# Substitutions in a minibinder against ribosomal protein uL23

The target is uL23 from Spirochaetota, a protein of the large ribosomal subunit. The binding site spans helices, a short strand and adjoining loops, and mixes hydrophobic with charged side chains.

Target sequence: MKLEYHNIIYKPAFNEKSTNLQGQNKYTFYIHQDANKKMVAEAVSNLFNVKVINVNIVNLPRKAKQRDRFHPGFTNFRKKAIVTIAKGQQIKELIVE

The 63-residue binder has an N-terminal loop followed by two helices.

Starting sequence: PPLSFSSLSEEDRRLFREMVAMAVRRYQEILERYGDEELAERVFDREWEITMRWLEEALRRQQ

All structures and binding effects described here are computed predictions, not measurements. Each mutant is built on and compared with the current lead, initially the starting design.

## F5→A

The complex bearing F5→A is predicted to be tighter than the starting complex. Binder F5, in the loop, lies against target Y5, N46 and L47, whereas alanine reaches only Y5. Binder L55 now meets target L47, so removing the ring may let helix 2 settle closer, although binder Y27 loses its hydrogen bond to the target F14 backbone. The substitution is carried forward.

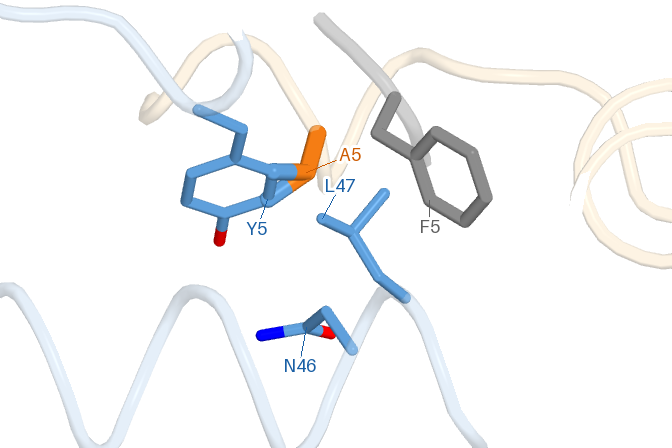
Binder F5→A, with the old side chain in gray, the new one in orange, and target Y5, N46 and L47 in blue. Only one of the repeated predictions is pictured each time, with dashes for its possible hydrogen bonds; a bond that most other predictions lack is treated as absent in the text.

## S4→I and V20→L

After S4→I and V20→L, predicted binding deteriorates. Binder loop position 4 shifts from target E4 to Y5 and E42, while binder A5 leaves target Y5. In helix 1, leucine meets the same target residues as valine (F48, E93 and L94), perhaps adding bulk without benefit. Neither substitution is kept.

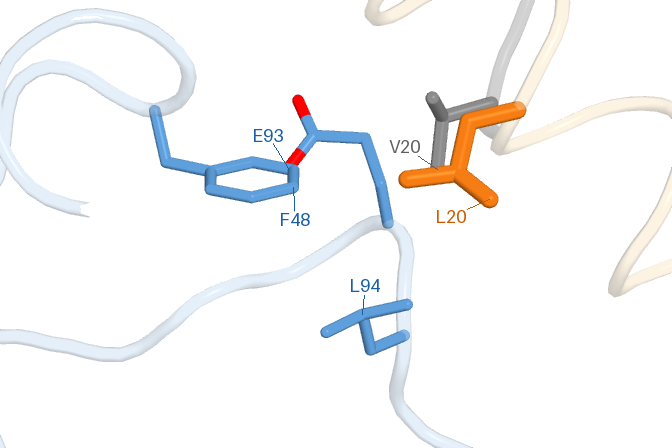
Binder V20→L with target F48, E93 and L94.

## E41→Y, D45→W and L59→Q

The E41→Y, D45→W, L59→Q mutant's modelled affinity appears lower than the current lead's. Both helix 2 acids lose their salt bridges to target K11, with tyrosine instead contacting target F14 and tryptophan resting on K11. Binder Q59 gains a hydrogen bond to target H6, but the new contacts probably cannot replace the charge pairing.

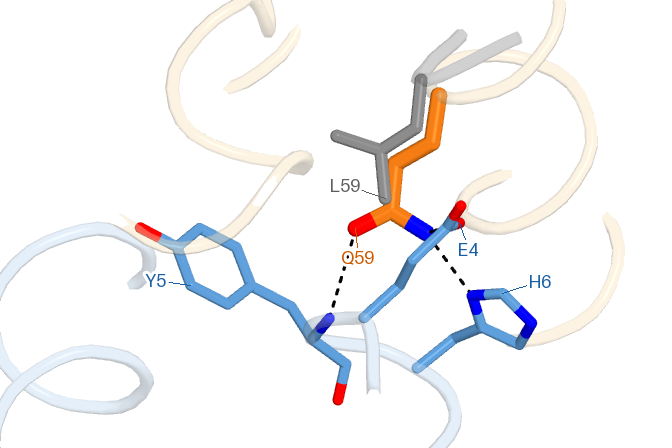
Binder L59→Q with target E4, Y5 and H6.

## Y27→R and W48→M

Against the current lead, the Y27→R, W48→M mutant ranks higher for predicted binding. In helix 1, arginine keeps tyrosine's contact with target F14 and adds a hydrogen bond to its backbone. In helix 2, methionine still covers target K11 and P12 but gives up tryptophan's packing and backbone hydrogen bond at Y10. Arginine's donor groups or methionine's flexibility may outweigh that loss. Both are kept.

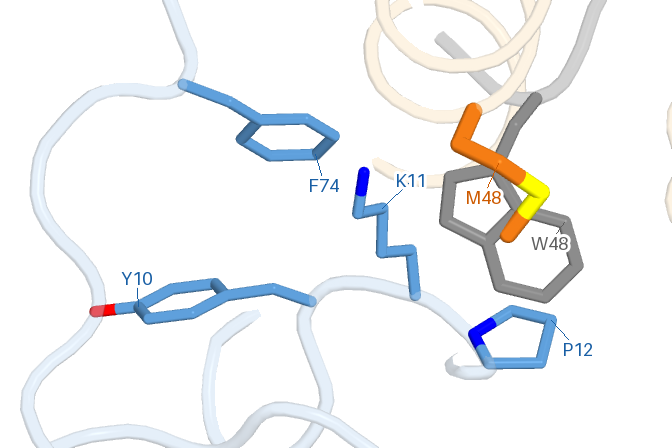
Binder W48→M with target Y10, K11, P12 and F74.

## A21→N, R42→F and D45→N

Together, A21→N, R42→F and D45→N give a large predicted impairment. In the current lead, binder A21 sits against target E93, binder R42 has no stable partner, and binder D45 pairs with target K11. Losing that salt bridge may contribute, but the mutant cannot be placed reliably on the target, so its contacts are unknown.

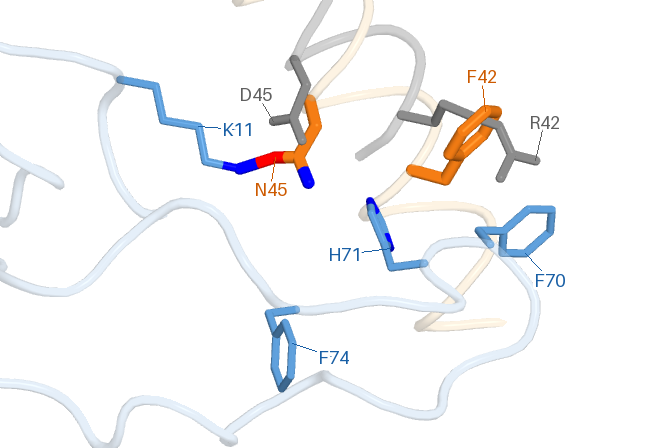
Binder D45→N and R42→F with target K11, F70, H71 and F74.

## S4→L, S6→A and F44→M

The complex bearing S4→L, S6→A and F44→M is predicted to be about as tight as the current lead's. Before and after, loop position 4 only grazes the target and position 6 stays free. In helix 2, methionine preserves phenylalanine's contacts with target P12 and F14 but not K11, suggesting that a flexible hydrophobic chain can serve here. The current lead stands.

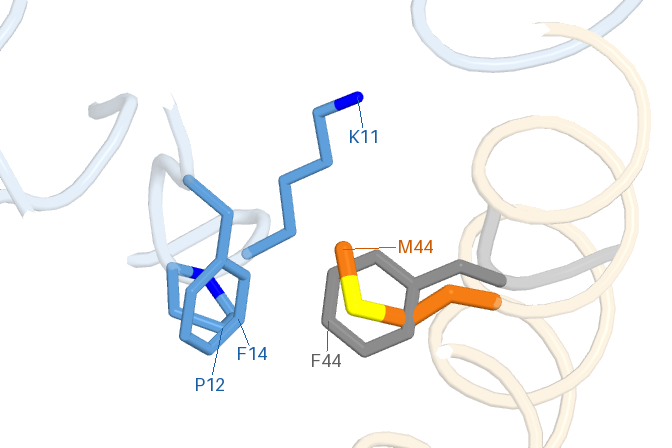
Binder F44→M with target K11, P12 and F14.

## R27→Y, M48→W and L59→I

After R27→Y, M48→W and L59→I, computed binding weakens. Tryptophan recovers its hydrogen bond to the target Y10 backbone, tyrosine loses arginine's bond to the target F14 backbone, and isoleucine rests on target H6. This supports the earlier preference for binder R27 and M48 as a pair, although L59→I may also contribute.

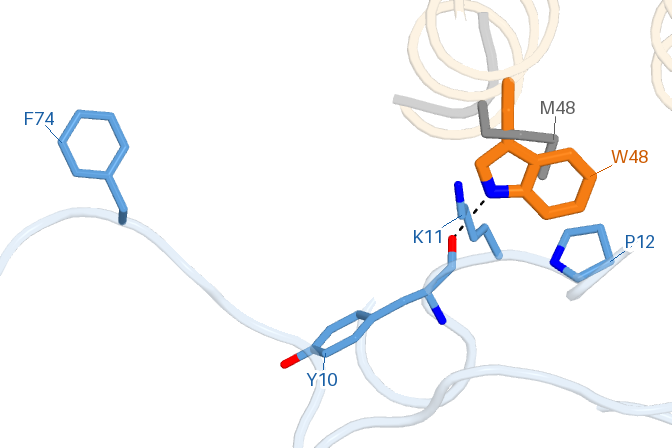
Binder M48→W with target Y10, K11, P12 and F74.

## S4→L, L15→R and M52→N

The S4→L, L15→R, M52→N mutant's predicted affinity is higher than the current lead's. Binder M52, in helix 2, only brushes target H6, I9 and Y10, whereas asparagine hydrogen-bonds to the backbone of I9 and Y10. Binder L4 contacts target E4, and binder position 15 remains without a partner. An amide plausibly suits this exposed backbone, though its effect is not isolated. All three are carried forward.

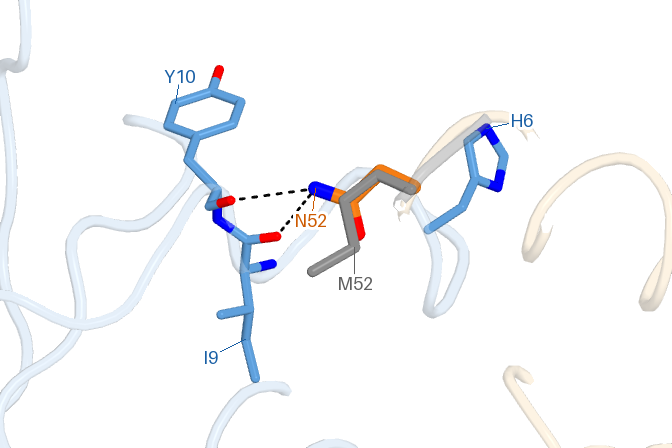
Binder M52→N with target H6, I9 and Y10.

## L59→Y

Benchmarked against the current lead, L59→Y ranks about equally for predicted binding. Near the end of helix 2, tyrosine exchanges leucine's contacts with target Y5 and H6 for E4, and binder L55 leaves target Y5. The trade appears even and is not adopted.

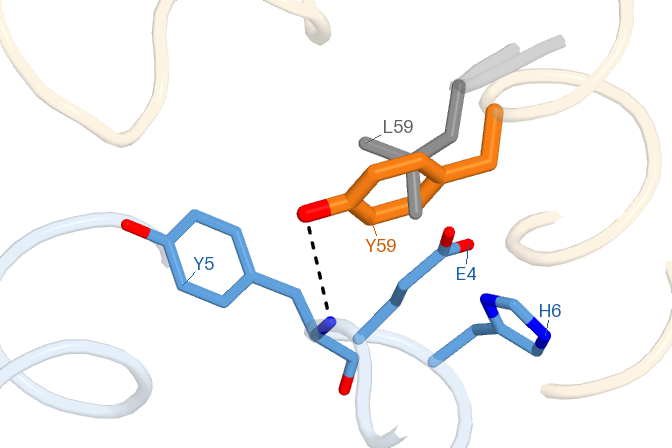
Binder L59→Y with target E4, Y5 and H6.

## L4→T and E56→N

For L4→T with E56→N, the prediction is little change. Threonine lets go of target E4, and asparagine only skims target H6 and N7, where glutamate lay against H6. Neither original contact seems essential, and the current lead is retained.

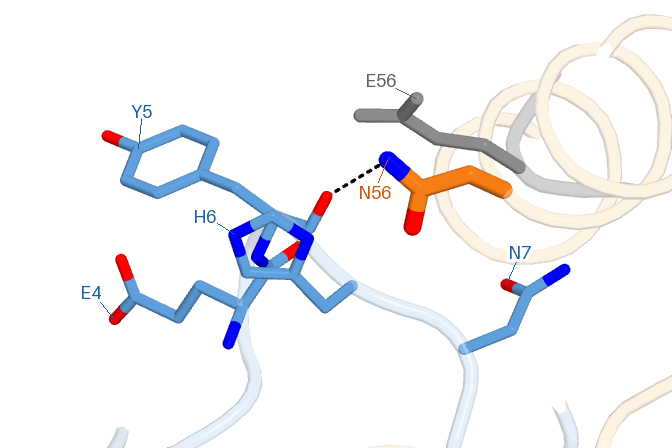
Binder E56→N with target E4, Y5, H6 and N7.

## L59→Y and Q62→A

The complex bearing L59→Y and Q62→A is expected to be tighter than the current lead's. Tyrosine here lies against target H6, giving up leucine's contact with Y5. In the loop, the backbones of binder A5 and S6 gain hydrogen bonds to target E42, and A5 moves from target Y5 to L47. Because L59→Y alone is neutral, Q62→A appears to make the difference, perhaps only alongside tyrosine. Its effect is presumably indirect, as binder position 62 has no stable target contact in either form. Both are kept.

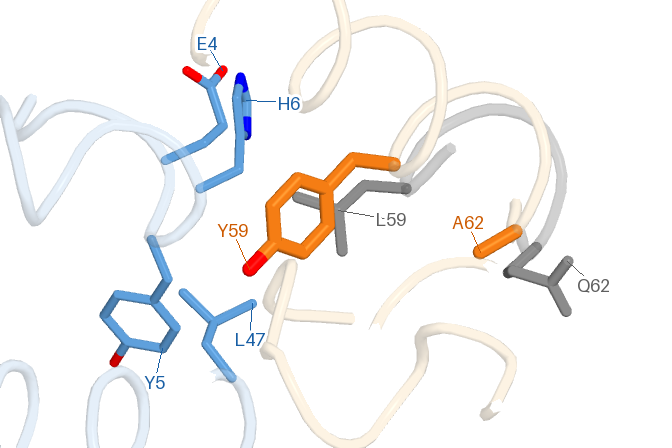
Binder L59→Y and Q62→A with target E4, Y5, H6 and L47.

## L4→H, M48→I and N52→A

After L4→H, M48→I and N52→A, modelled binding declines. Histidine loses leucine's contacts with target Y5 and E42, and the loop's hydrogen bonds to E42 disappear. Branched isoleucine keeps target K11 but trades P12 for F74, while alanine cannot reproduce asparagine's bond to the target Y10 backbone. Any of these losses could be responsible.

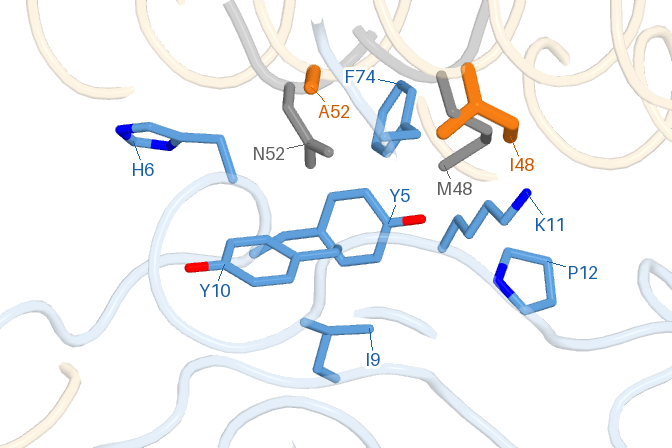
Binder M48→I and N52→A with target residues including Y10, K11, P12 and F74.

## L3→P, S6→A and F44→M

The L3→P, S6→A, F44→M mutant's computed affinity appears lower than the current lead's. Proline, like leucine, only grazes the target, and methionine again keeps target P12 and F14 without K11. Alanine removes the serine hydroxyl, and the loop's side-chain and backbone hydrogen bonds to target E42 vanish. Binder S6 may matter now because, unlike in the earlier S6→A test, it has a partner to lose.

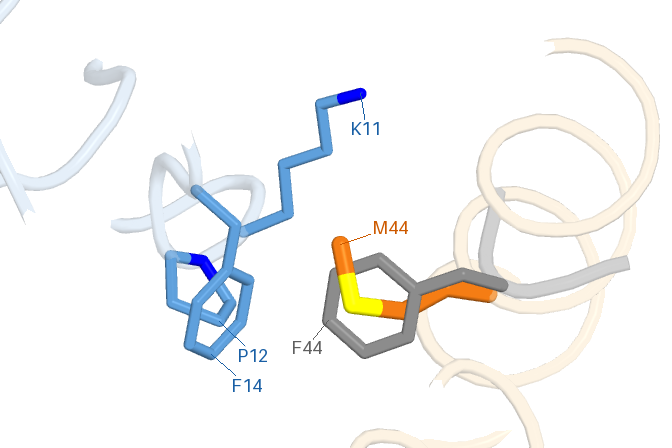
Binder F44→M beside target K11, P12 and F14.

## L8→K and E38→I

Against the current lead, the L8→K, E38→I mutant ranks lower for predicted binding. Lysine loses the loop leucine's faint contact with target L47, and position 38 in helix 2 has no stable partner either way. The loop's hydrogen bonds to target E42 are also lost. Direct contacts explain little, but binder L8 might help position the loop.

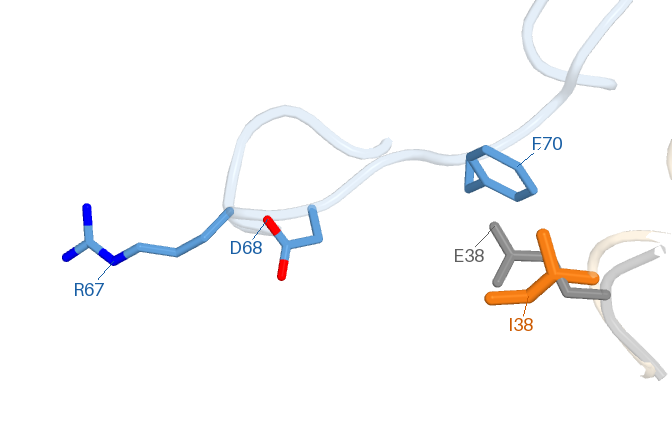
Binder E38→I with target R67, D68 and F70.

## S6→K, A21→S and R27→W

Combining S6→K, A21→S and R27→W brings a large predicted impairment. With lysine, the loop no longer bonds to target E42. Tryptophan contacts target F14 and V96 but lacks arginine's backbone hydrogen bond, while serine keeps alanine's contact with target E93. Losing polar anchors in separate regions may explain the size of the drop.

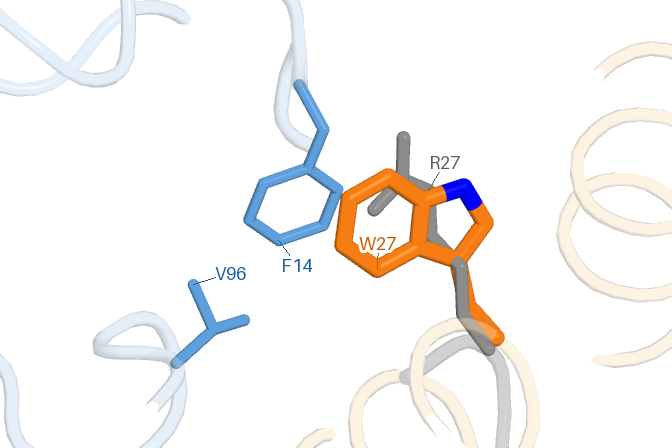
Binder R27→W with target F14 and V96.

## E41→N and D45→S

The complex bearing E41→N and D45→S is predicted to be looser than the current lead's. The salt bridges to target K11 give way to a hydrogen bond from serine, and the loop's bonds to target E42 disappear. Small polar residues, like the earlier aromatics, seem to be poor replacements for negative charge beside this lysine.

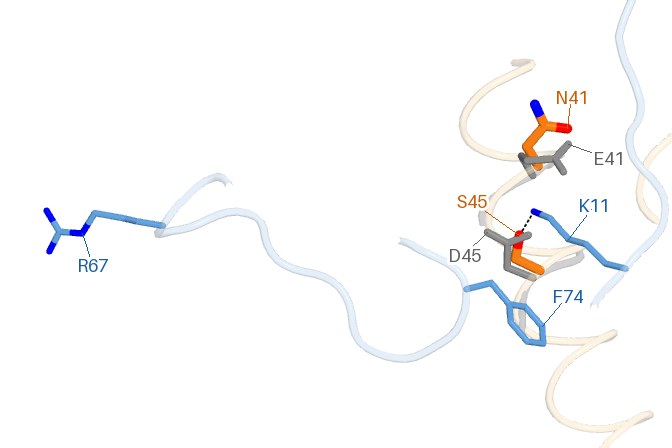
Binder E41→N and D45→S with target K11, R67 and F74.

## L3→P and F44→M

After L3→P and F44→M, predicted binding remains comparable. Proline settles against target Y5, which leucine only brushes. Methionine holds target P12 and F14 but not K11, and binder R27 loses its backbone hydrogen bond. The loop keeps its bonds to target E42, which points to S6→A as the cause of the decline when it accompanies this pair. The current lead is unchanged.

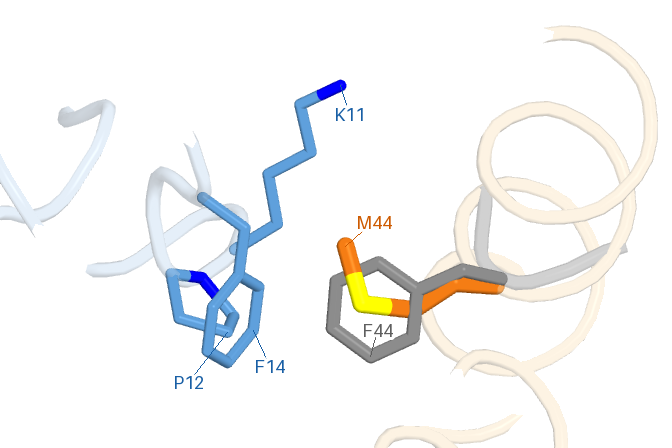
Binder F44→M alongside target K11, P12 and F14.

## The resulting design

The best design carries S4→L, F5→A, L15→R, Y27→R, W48→M, M52→N, L59→Y and Q62→A, and is predicted to bind far better than the starting design.

Final sequence: PPLLASSLSEEDRRRFREMVAMAVRRRQEILERYGDEELAERVFDREMEITNRWLEEAYRRAQ

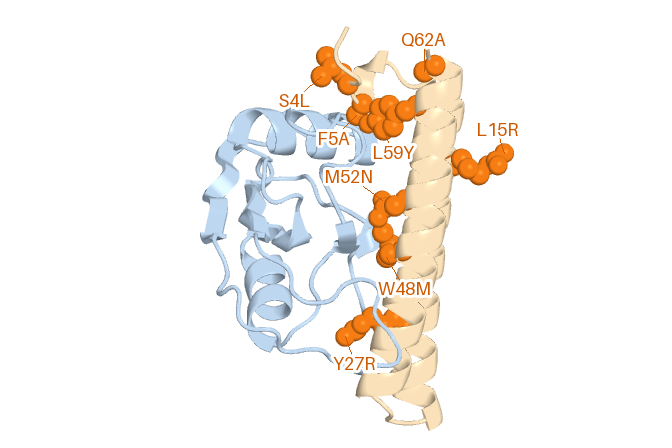
The final complex, with the target in pale blue, the binder in pale orange, and side chains that differ from the start as orange spheres.

## What uL23 wants from a binder

The predictions favor a hydrophobic center flanked by polar anchors. Binder V24, F44 and M48 cover the target's K11, P12 and F14 surface, with methionine tolerated at binder position 44. Acids at binder positions 41 and 45 pair with target K11, while binder R17, never varied, pairs with target E93.

Side chains that hydrogen-bond to exposed target backbone also appear favored: binder N52 at target Y10, and binder R27 at target F14. Both arrive with other substitutions, however, and the arginine's bond can lapse without a clear predicted cost. In the binder loop, the predictions prefer a small residue at position 5 and serine at position 6 once it engages target E42. At the binder's C-terminus, Y59 is favored together with A62.

The predictions argue against neutralizing the acids facing target K11 or removing the engaged loop serine. Aromatics at binder position 27, tryptophan or isoleucine at 48, and alanine at 52 also look unfavorable, as does replacing V20, A21 or L8, although this evidence comes only from combined substitutions.